Biochemist: The target is a LysR regulatory protein from Pseudomonas: MQNQSAGHMKTHFFKVVQTVAQHGSFSEAAAILGCSQSNISYAIKEVEDFFEKRLFIRSRTGCTLTPEGKVISQTLGNIMATLEQLKKMGSVAASPFITTRTSARPA

The starting nanobody, numbered sequentially along its chain, is: QLQLVESGGGLVQAGGSLRLSCTASGSALMMGWFRQGPGKEREFVASIIIANGATYYVDSVKGRFTISRDNAKNTLYLQMNSLKSEDTAVYYCAAFTLRGDELVRHWGKGTRVTVSS

Computed backbone of the complex, before any changes:
């Protein structure tokens, strides 16, 4: 349990975290990203499981970042920016940052 | 499988200094240090983005701890100065790699730091 779901997460969830943080609302983020609120909730839960920390405090009027969520959101933003810079230099798929495991390919 | 080996933990008096090391068997997008004190959940301490060297710290260690990396040795460091009893914990090295479209987190086994008064 604790090592399975927290060991990896989809990188497109980074944008979900950023959008919710920026707008303070799961429903608004869903509208902006063109998906359902349940997709937003799922993505947030996956990121929270990955970092083993609550990112948001939800209320009837919206949501706000926890102290840990602030740090995590800033870190994810920098990772996204770094990936974009590497992509522009033509080295984004370069082997230094991409780990390929044989066990991930059996299927 | 990415392997992380921490070292440098030990017993140190309050106000003292200690340097932790973590050697990685491969490349990572980001590396960092987490710690778990007695009866507490594991908490973030510091991280570094490998490509650009950007660093982040939890507020409680800012000004006292410095994260750095030796690229030639593929080794992450945590310099801990002005240590306090509250810094007593098992310190874990973490590495974050990209596998396809997934971020993957790897943990080391930890190194114990005890700060005595």
């Amino acid at each position: 349990m604790q090592n399975q779901s927290a060991g990896h997460m989809k990188t497109h969830f980074f944008k979900v975290v950023q959008t919710v943080a920026q707008h303070g609302s799961f429903s608004e983020a869903a509208a902006i990203l063109g998906c359902s609120q349940s997709n937003i909730s799922y993505a947030i839960k996956e990121v929270e499981d990955f970092f083993e920390k609550r990112l948001f405090i939800r209320s009837r009027t919206g949501c706000t970042l926890t102290p840990e969520g602030k740090v995590i959101s800033q870190t994810l933003g920098n990772i996204m920016a770094t990936l974009e810079q590497l992509k522009k230099m033509g080295s984004v798929a370069a082997s230094p940052f991409i780990t390929t495991r044989t066990s991930a390919r059996p299927a | 499988q990415l392997q992380l080996v921490e070292s440098g933990g030990g017993l140190v008096q309050a106000g003292g200094s200690l340097r932790l090391s973590c050697t990685a068997s491969g490349s990572a997008l980001m590396m960092g240090w987490f710690r778990q004190g007695p009866g507490k959940e594991r908490e973030f301490v510091a991280s570094i983005i490998i490509a650009n060297g950007a660093t982040y710290y939890v507020d409680s260690v800012k000004g006292r701890f410095t994260i750095s990396r030796d690229n030639a040795k593929n080794t992450l460091y945590l310099q801990m100065n002005s240590l306090k009893s509250e810094d007593t914990a098992v310190y874990y090295c973490a590495a974050f790699t990209l596998r396809g479209d997934e971020l993957v987190r790897h943990w080391g086994k930890g190194t114990r730091v005890t700060v005595s008064s």

Structural biologist: All structures and binding effects here are predicted by computation rather than measured.

Biochemist: Binder Asp101 salt-bridges target Lys10 and hydrogen-bonds to Thr11, while binder Arg105 contacts target Ala6, Gly7 and Phe50. What's the likely effect of Asp101 to Thr with Arg105 to Asn?

Structural biologist: Likely a loss in binding, with no reliable placement on the target. Removing the salt bridge may contribute, but the two substitutions can't be separated.

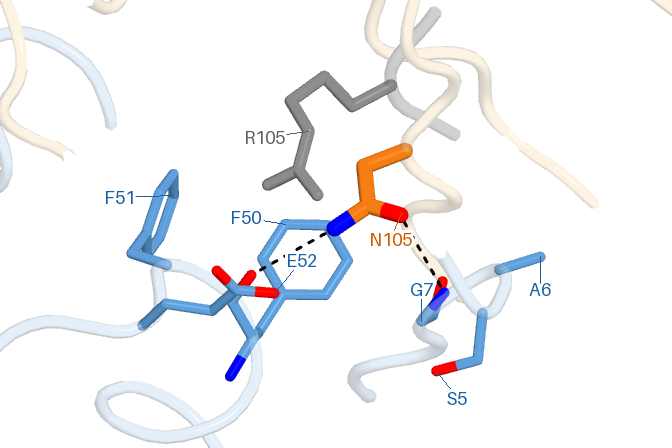
Arg105 to Asn, with the old side chain gray, the new one orange, and target residues including Ala6, Gly7 and Phe50 blue. Only one of the repeated predictions is pictured each time, with dashes for its possible hydrogen bonds; the text follows the consensus of the predictions, so the two can differ.

Biochemist: Say we engineered only Arg105 to Phe into the binder. Gain, loss, or no real change?

Structural biologist: A predicted loss, again without a dependable pose. Phenylalanine's side chain cannot replace arginine's hydrogen bonds to the target backbone, which may be why.

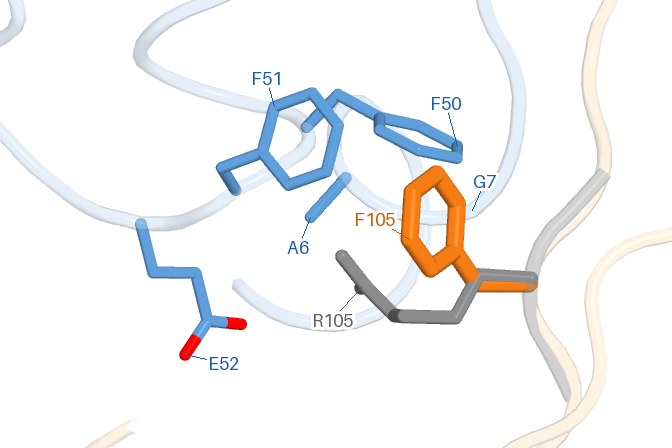
Arg105 to Phe, overlaid on the earlier pose, near target Ala6, Gly7 and Phe50.

Biochemist: Binder Ser27 has no stable contact, and binder Ala51 grazes target Thr82 and Leu86. If Ser27 to Trp and Ala51 to Phe were the only differences from the running best, would binding remain the same?

Structural biologist: Yes, it is predicted to stay about the same. Trp27 rests on target Pro96, and the binder's new Phe51 on target Thr82 and Leu86, but these extra contacts bring no evident benefit.

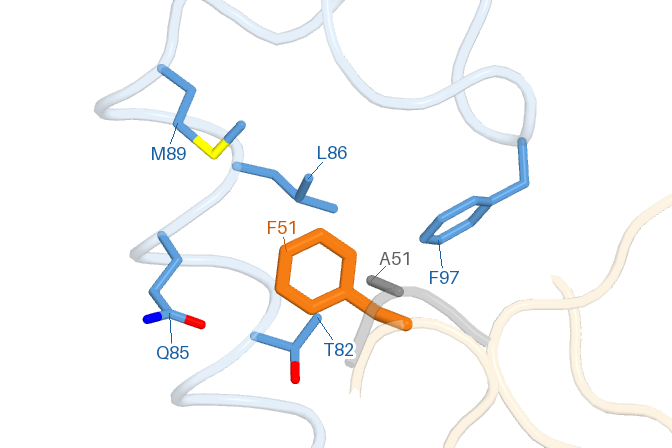
Ala51 to Phe, with target Thr82 and Leu86.

Biochemist: At two familiar positions, what happens to affinity when Ser27 to Gly and Arg105 to Gln are introduced?

Structural biologist: Predicted affinity rises, and this candidate becomes the running best. Gly27 makes no lasting contact, while Gln105 keeps hydrogen bonds to the backbone of target Gly7 and Phe50. A neutral donor may suit that site, or glycine may relax its loop; neither can take sole credit.

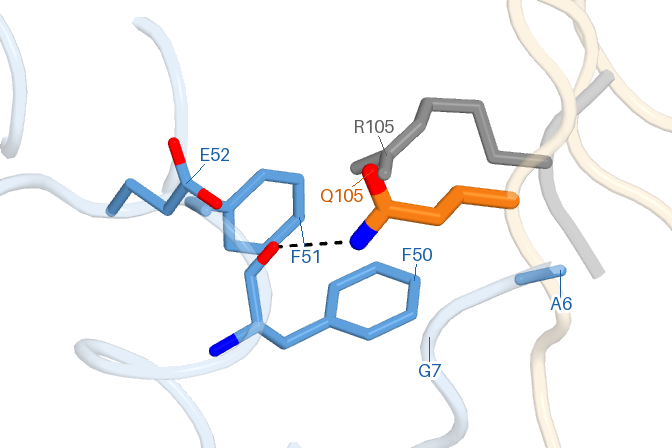
Arg105 to Gln, with target Ala6, Gly7 and Phe50.

Biochemist: Binder Gly26 has no regular partner on the target. Is Gly26 to Ala a gain or a loss, in your view?

Structural biologist: Seemingly neither; the prediction is a wash, so glycine stays. Alanine finds no partner either.

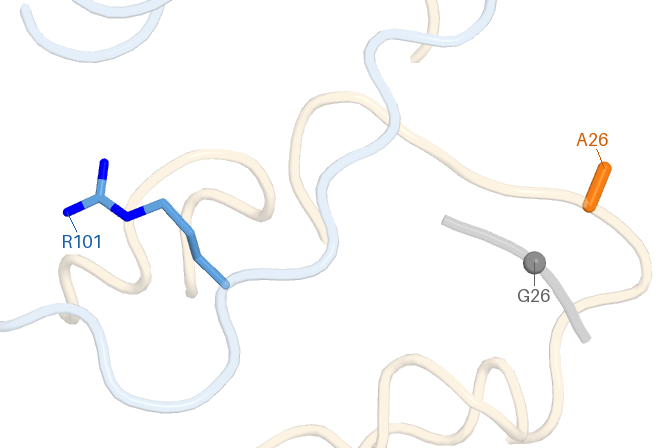
Gly26 to Ala, with target Arg101.

Biochemist: Binder Val104 lies against target His8. What's the likely effect of Val104 to Gly?

Structural biologist: Likely a loss in binding. Glycine only brushes target Gly7, His8 and Phe50, the binder shifts, and its Glu102 loses contact with target Met9. Valine probably both supplies packing and steadies this stretch of backbone.

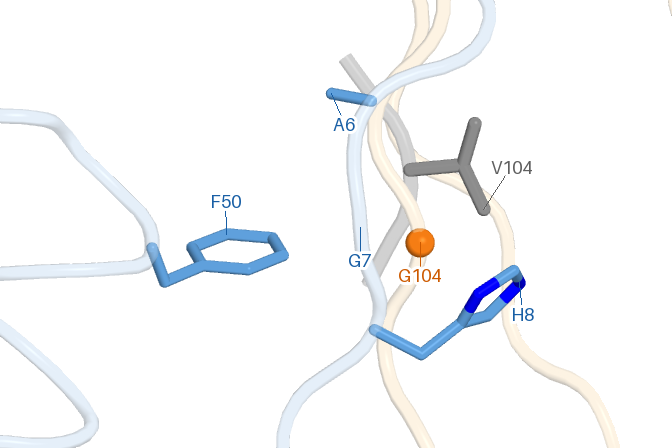
Val104 to Gly, with target Gly7, His8 and Phe50.

Biochemist: Binder Arg99 skims target His8. Binder Leu103 pairs backbones with target Met9 and nestles against Phe14 and Phe50. Say we engineered in Arg99 to Leu and Leu103 to Lys. Gain, loss, or no real change?

Structural biologist: A large predicted loss, with no convincing bound arrangement. I suspect the cost of putting lysine's charge against two aromatic rings, though this candidate doesn't isolate it.

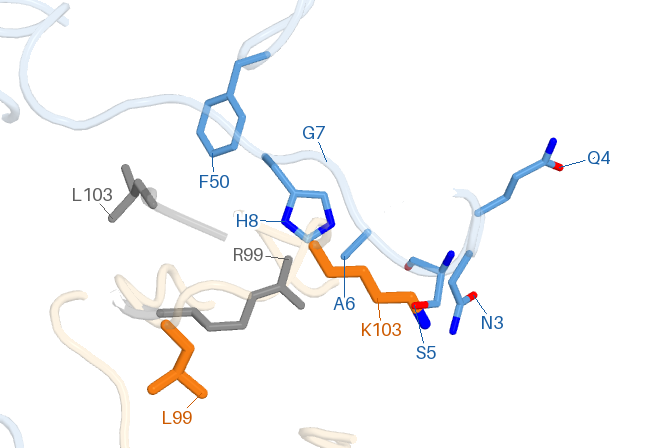
Leu103 to Lys and Arg99 to Leu, overlaid on the earlier pose, with target Gly7, His8 and Phe50.

Biochemist: If Leu103 to Met, beside those same rings, were the only difference from the running best, would binding remain the same?

Structural biologist: No, it is predicted to increase, and Met103 is carried forward. It keeps the backbone bond to target Met9 and the packing against Phe14 and Phe50. Unchanged partners don't explain the gain, though a flexible, unbranched chain may fit them more comfortably.

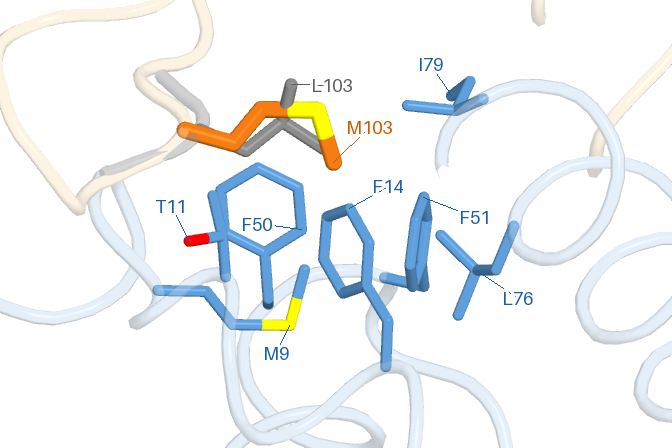
Leu103 to Met, with target Met9, Phe14 and Phe50.

Biochemist: Binder Gln105 hydrogen-bonds to the target backbone at Ala6, Gly7 and Phe50. What happens to affinity with Gln105 to Leu?

Structural biologist: Computed affinity falls sharply, and the binder's position becomes uncertain. Leucine is similar in size but lacks the amide, suggesting that side-chain hydrogen bonding matters here.

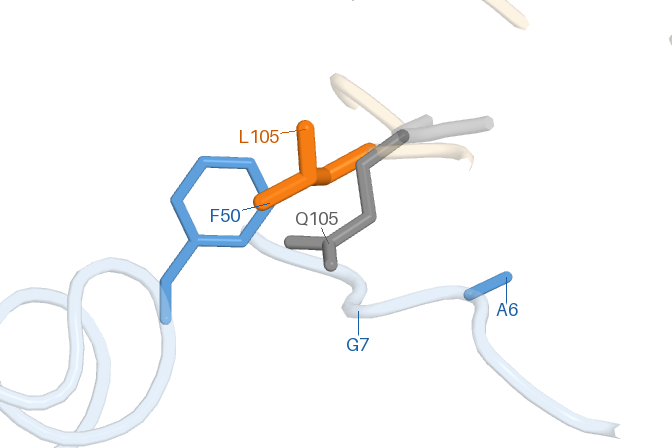
Gln105 to Leu, with target Ala6, Gly7 and Phe50.

Biochemist: Binder Leu98 leans on target Leu83. Would you call Leu98 to Val a gain or a loss?

Structural biologist: Seemingly a loss in modelled binding. Valine only just reaches target Thr11, Leu83 and Phe97, so it is probably too short. A new contact between binder Leu29 and target Ile79 doesn't compensate.

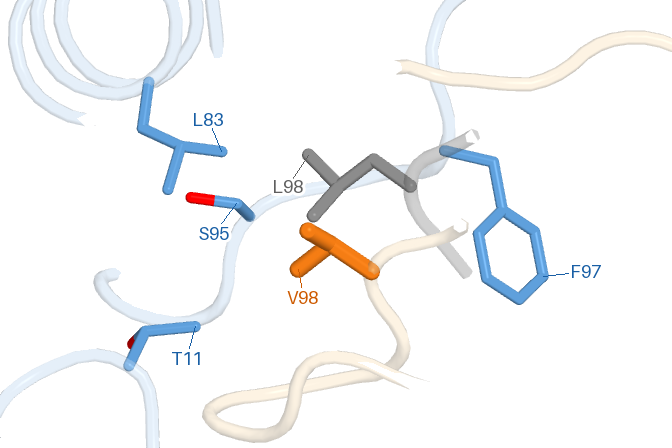
Leu98 to Val, with target Thr11, Leu83 and Phe97.

Biochemist: Binder Ala54 lightly touches target Asn78. What's the likely effect of Ala54 to Val?

Structural biologist: Likely no real change, so alanine stays. Valine packs against target Asn78, but binder Tyr56 loses its hydrogen bond to that residue, and the two effects may cancel.

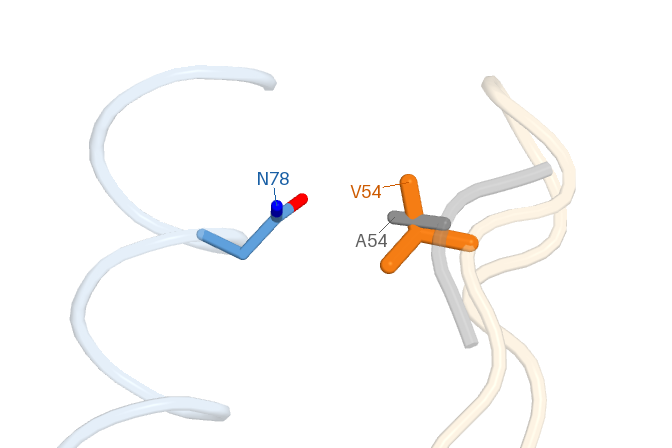
Ala54 to Val, with target Asn78.

Biochemist: Binder Gly27 now grazes target Pro96, and binder Leu98 still meets target Leu83. Say we engineered in Gly27 to Ser and Leu98 to Phe. Gain, loss, or no real change?

Structural biologist: A large predicted loss. Yet Ser27 contacts target Phe97, Phe98 sits against target Thr11 and Leu83, and binder Leu29 picks up target Ile79. The contacts don't explain the drop, and either substitution could be responsible.

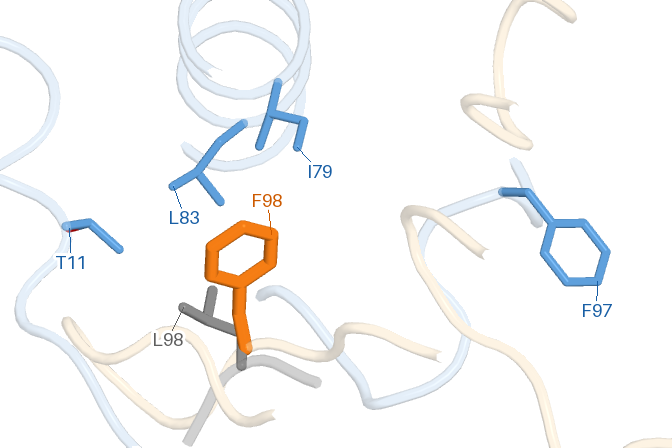
Leu98 to Phe, with target Thr11, Ile79, Leu83 and Phe97.

Biochemist: If Leu98 to Tyr were the only difference from the running best, would binding remain the same?

Structural biologist: No, it is expected to decrease. Tyrosine packs against target Thr11 and Leu83, but binder Asp101 loses its salt bridge to target Lys10. A ring may disturb the neighboring loop, so leucine's intermediate size seems to fit better than valine or tyrosine.

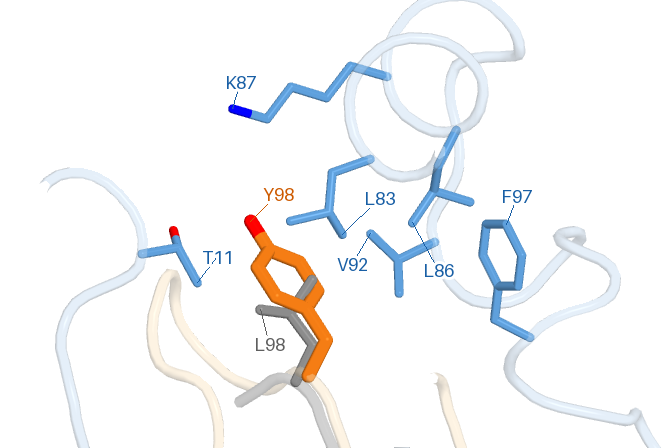
Leu98 to Tyr, with target Thr11, Leu83 and Phe97.

Biochemist: Binder Met30 rests on the helical target residues Thr75 and Ile79. What happens to affinity when Met30 to Ala is introduced?

Structural biologist: Predicted affinity rises, making this the running best. Alanine still contacts target Ile79, and binder Phe44 gains packing against target Glu68 and Ile72. Less bulk may let the surfaces settle together, apparently outweighing the approach of binder Glu43 to the like-charged target Glu68.

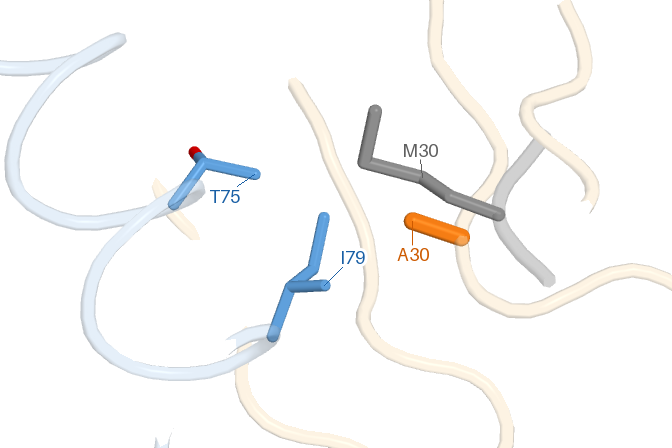
Met30 to Ala, with target Thr75 and Ile79.

Biochemist: Binder Gly27 brushes target Pro96 and Phe97, while binder Ile49 lies on target Asn78 and Ile79. Is Gly27 to Tyr with Ile49 to Glu a gain or a loss, in your view?

Structural biologist: Seemingly a heavy loss in predicted binding. Tyr27 meets target Pro96 and Glu49 hydrogen-bonds to target Asn78, but the pose moves. Target Ile79 trades binder positions 30 and 49 for Met103, and target Lys53 loses its bonds to binder Glu41 and Arg42. A charge beside a hydrophobic patch is a plausible cause, though tyrosine may contribute.

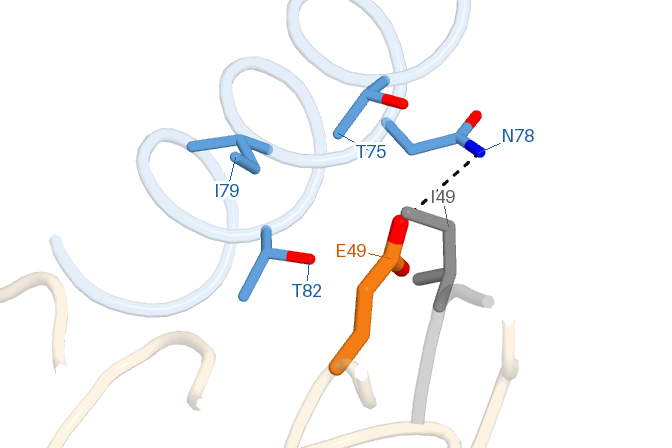
Ile49 to Glu, with target Asn78 and Ile79.

Biochemist: Binder Ala54 hardly reaches target Asn78, while binder Asp101 holds target Lys10 and Thr11. What's the likely effect of Ala54 to Val with Asp101 to Gly?

Structural biologist: Likely a large loss in binding, despite added contacts from binder Tyr56 and Met103. Gly101 keeps the backbone bonds to target Thr11, but the salt bridge disappears, as does binder Glu102's packing against target His8. Val54 only grazes target Asn78 and was neutral in an earlier candidate, so losing aspartate is the likelier cause.

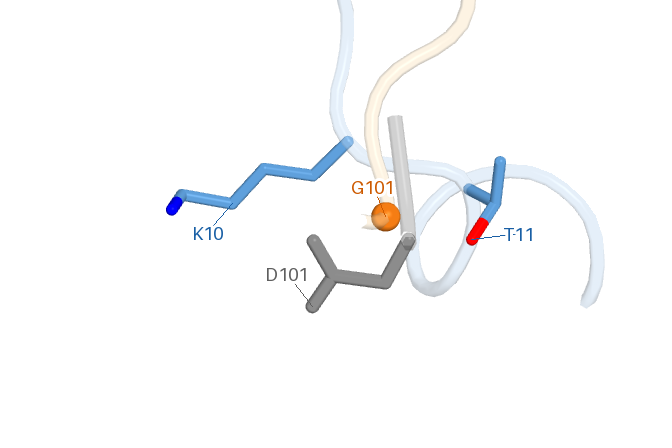
Asp101 to Gly, with target Lys10 and Thr11.

Biochemist: Binder Asn52 hydrogen-bonds to target Asn78, and binder Met103 sits against target Phe14 and Phe50. Say we engineered in Asn52 to Ser and Met103 to Trp. Gain, loss, or no real change?

Structural biologist: A large predicted loss, with no trustworthy pose. Tryptophan may be too bulky, or serine too short to keep the hydrogen bond; this pair can't tell us which.

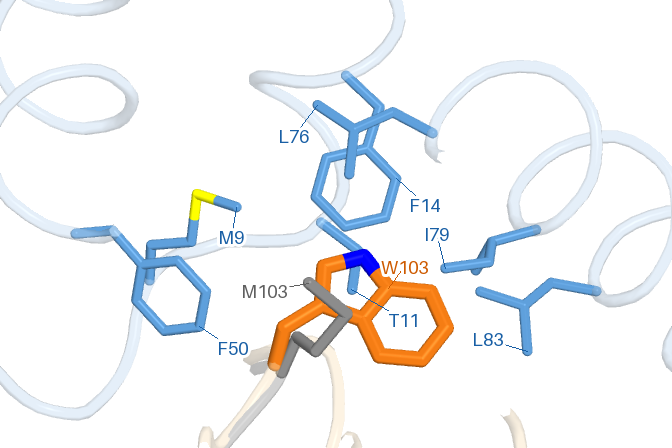
Met103 to Trp, overlaid on the earlier pose, with target Met9, Phe14 and Phe50.

Biochemist: Binder Gln105 bonds to the backbone of target Gly7 and Phe50. If Gln105 to Tyr were the only difference from the running best, would binding remain the same?

Structural biologist: No, it is predicted to decrease greatly, and the binder can't be placed with confidence. Tyrosine can donate a hydrogen bond, but its rigid ring probably can't present the donor where glutamine does.

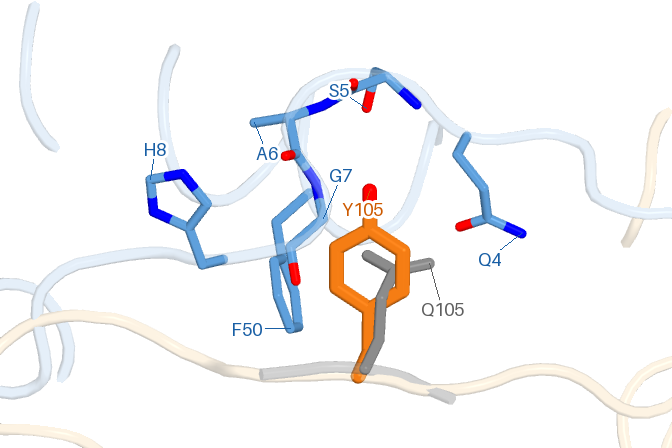
Gln105 to Tyr, overlaid on the earlier pose, with target Ala6, Gly7 and Phe50.

Biochemist: Binder Met103 engages target Met9, Phe14 and Phe50. What happens to affinity with Met103 to Val?

Structural biologist: Modelled affinity falls steeply, leaving no reliable pose. Being hydrophobic seems insufficient, as short, branched valine probably can't reach the rings the way leucine and methionine do.

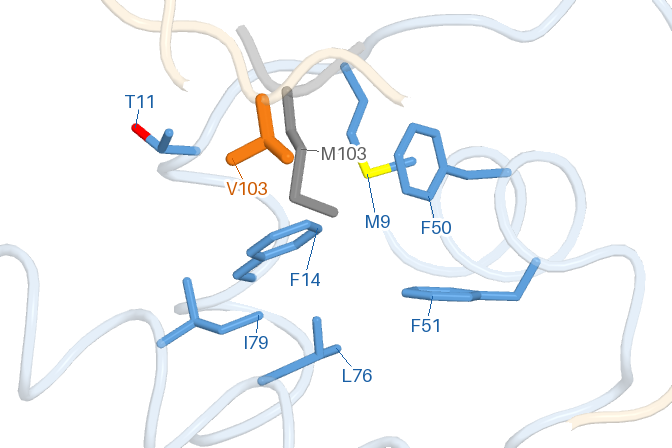
Met103 to Val, with target Met9, Phe14 and Phe50.

Biochemist: Which candidate ranks highest overall?

Structural biologist: The one combining Ser27 to Gly, Met30 to Ala, Leu103 to Met and Arg105 to Gln. Its predicted binding is far better than the starting design's, with moderate confidence in the modelled interface.

Its sequence is: QLQLVESGGGLVQAGGSLRLSCTASGGALAMGWFRQGPGKEREFVASIIIANGATYYVDSVKGRFTISRDNAKNTLYLQMNSLKSEDTAVYYCAAFTLRGDEMVQHWGKGTRVTVSS

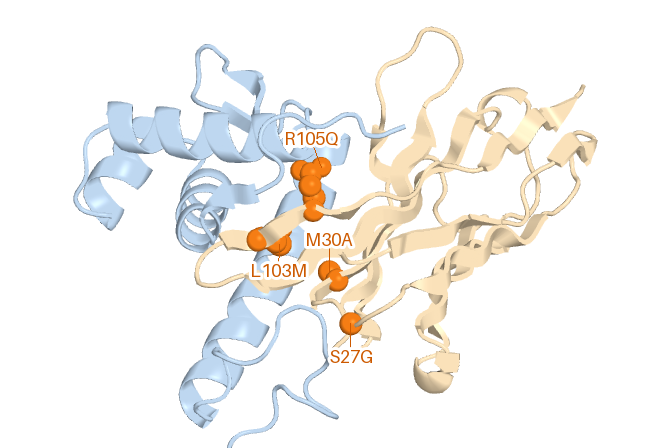
The whole final complex, with the target pale blue, the binder pale orange, and side chains that differ from the start as orange spheres.

Biochemist: What does this target want from a binder?

Structural biologist: The predictions favor backbone pairing of binder positions 101, 103 and 105 with target Thr11, Met9 and Gly7. Along that stretch, they favor aspartate at 101 facing target Lys10, a long, flexible hydrophobe at 103 against target Phe14 and Phe50, and valine over glycine at 104. Position 105 appears to need a flexible hydrogen-bond donor with enough reach, such as glutamine.

Against the target's helical surface, they favor leucine at binder 98, a small residue at 30 and, less certainly, a hydrophobe at 49. Binder Phe44 and Tyr56 also pack there, and binder Glu41 and Arg42 form salt bridges with target Lys53 and Glu52, though no candidate varies those four.

They disfavor leucine or aromatics at binder 105, valine at 103, and valine or tyrosine at 98. Paired substitutions also caution against lysine or tryptophan at 103 and against removing the charge at 101. Extra packing at 27, 51 or 54 brings no predicted gain.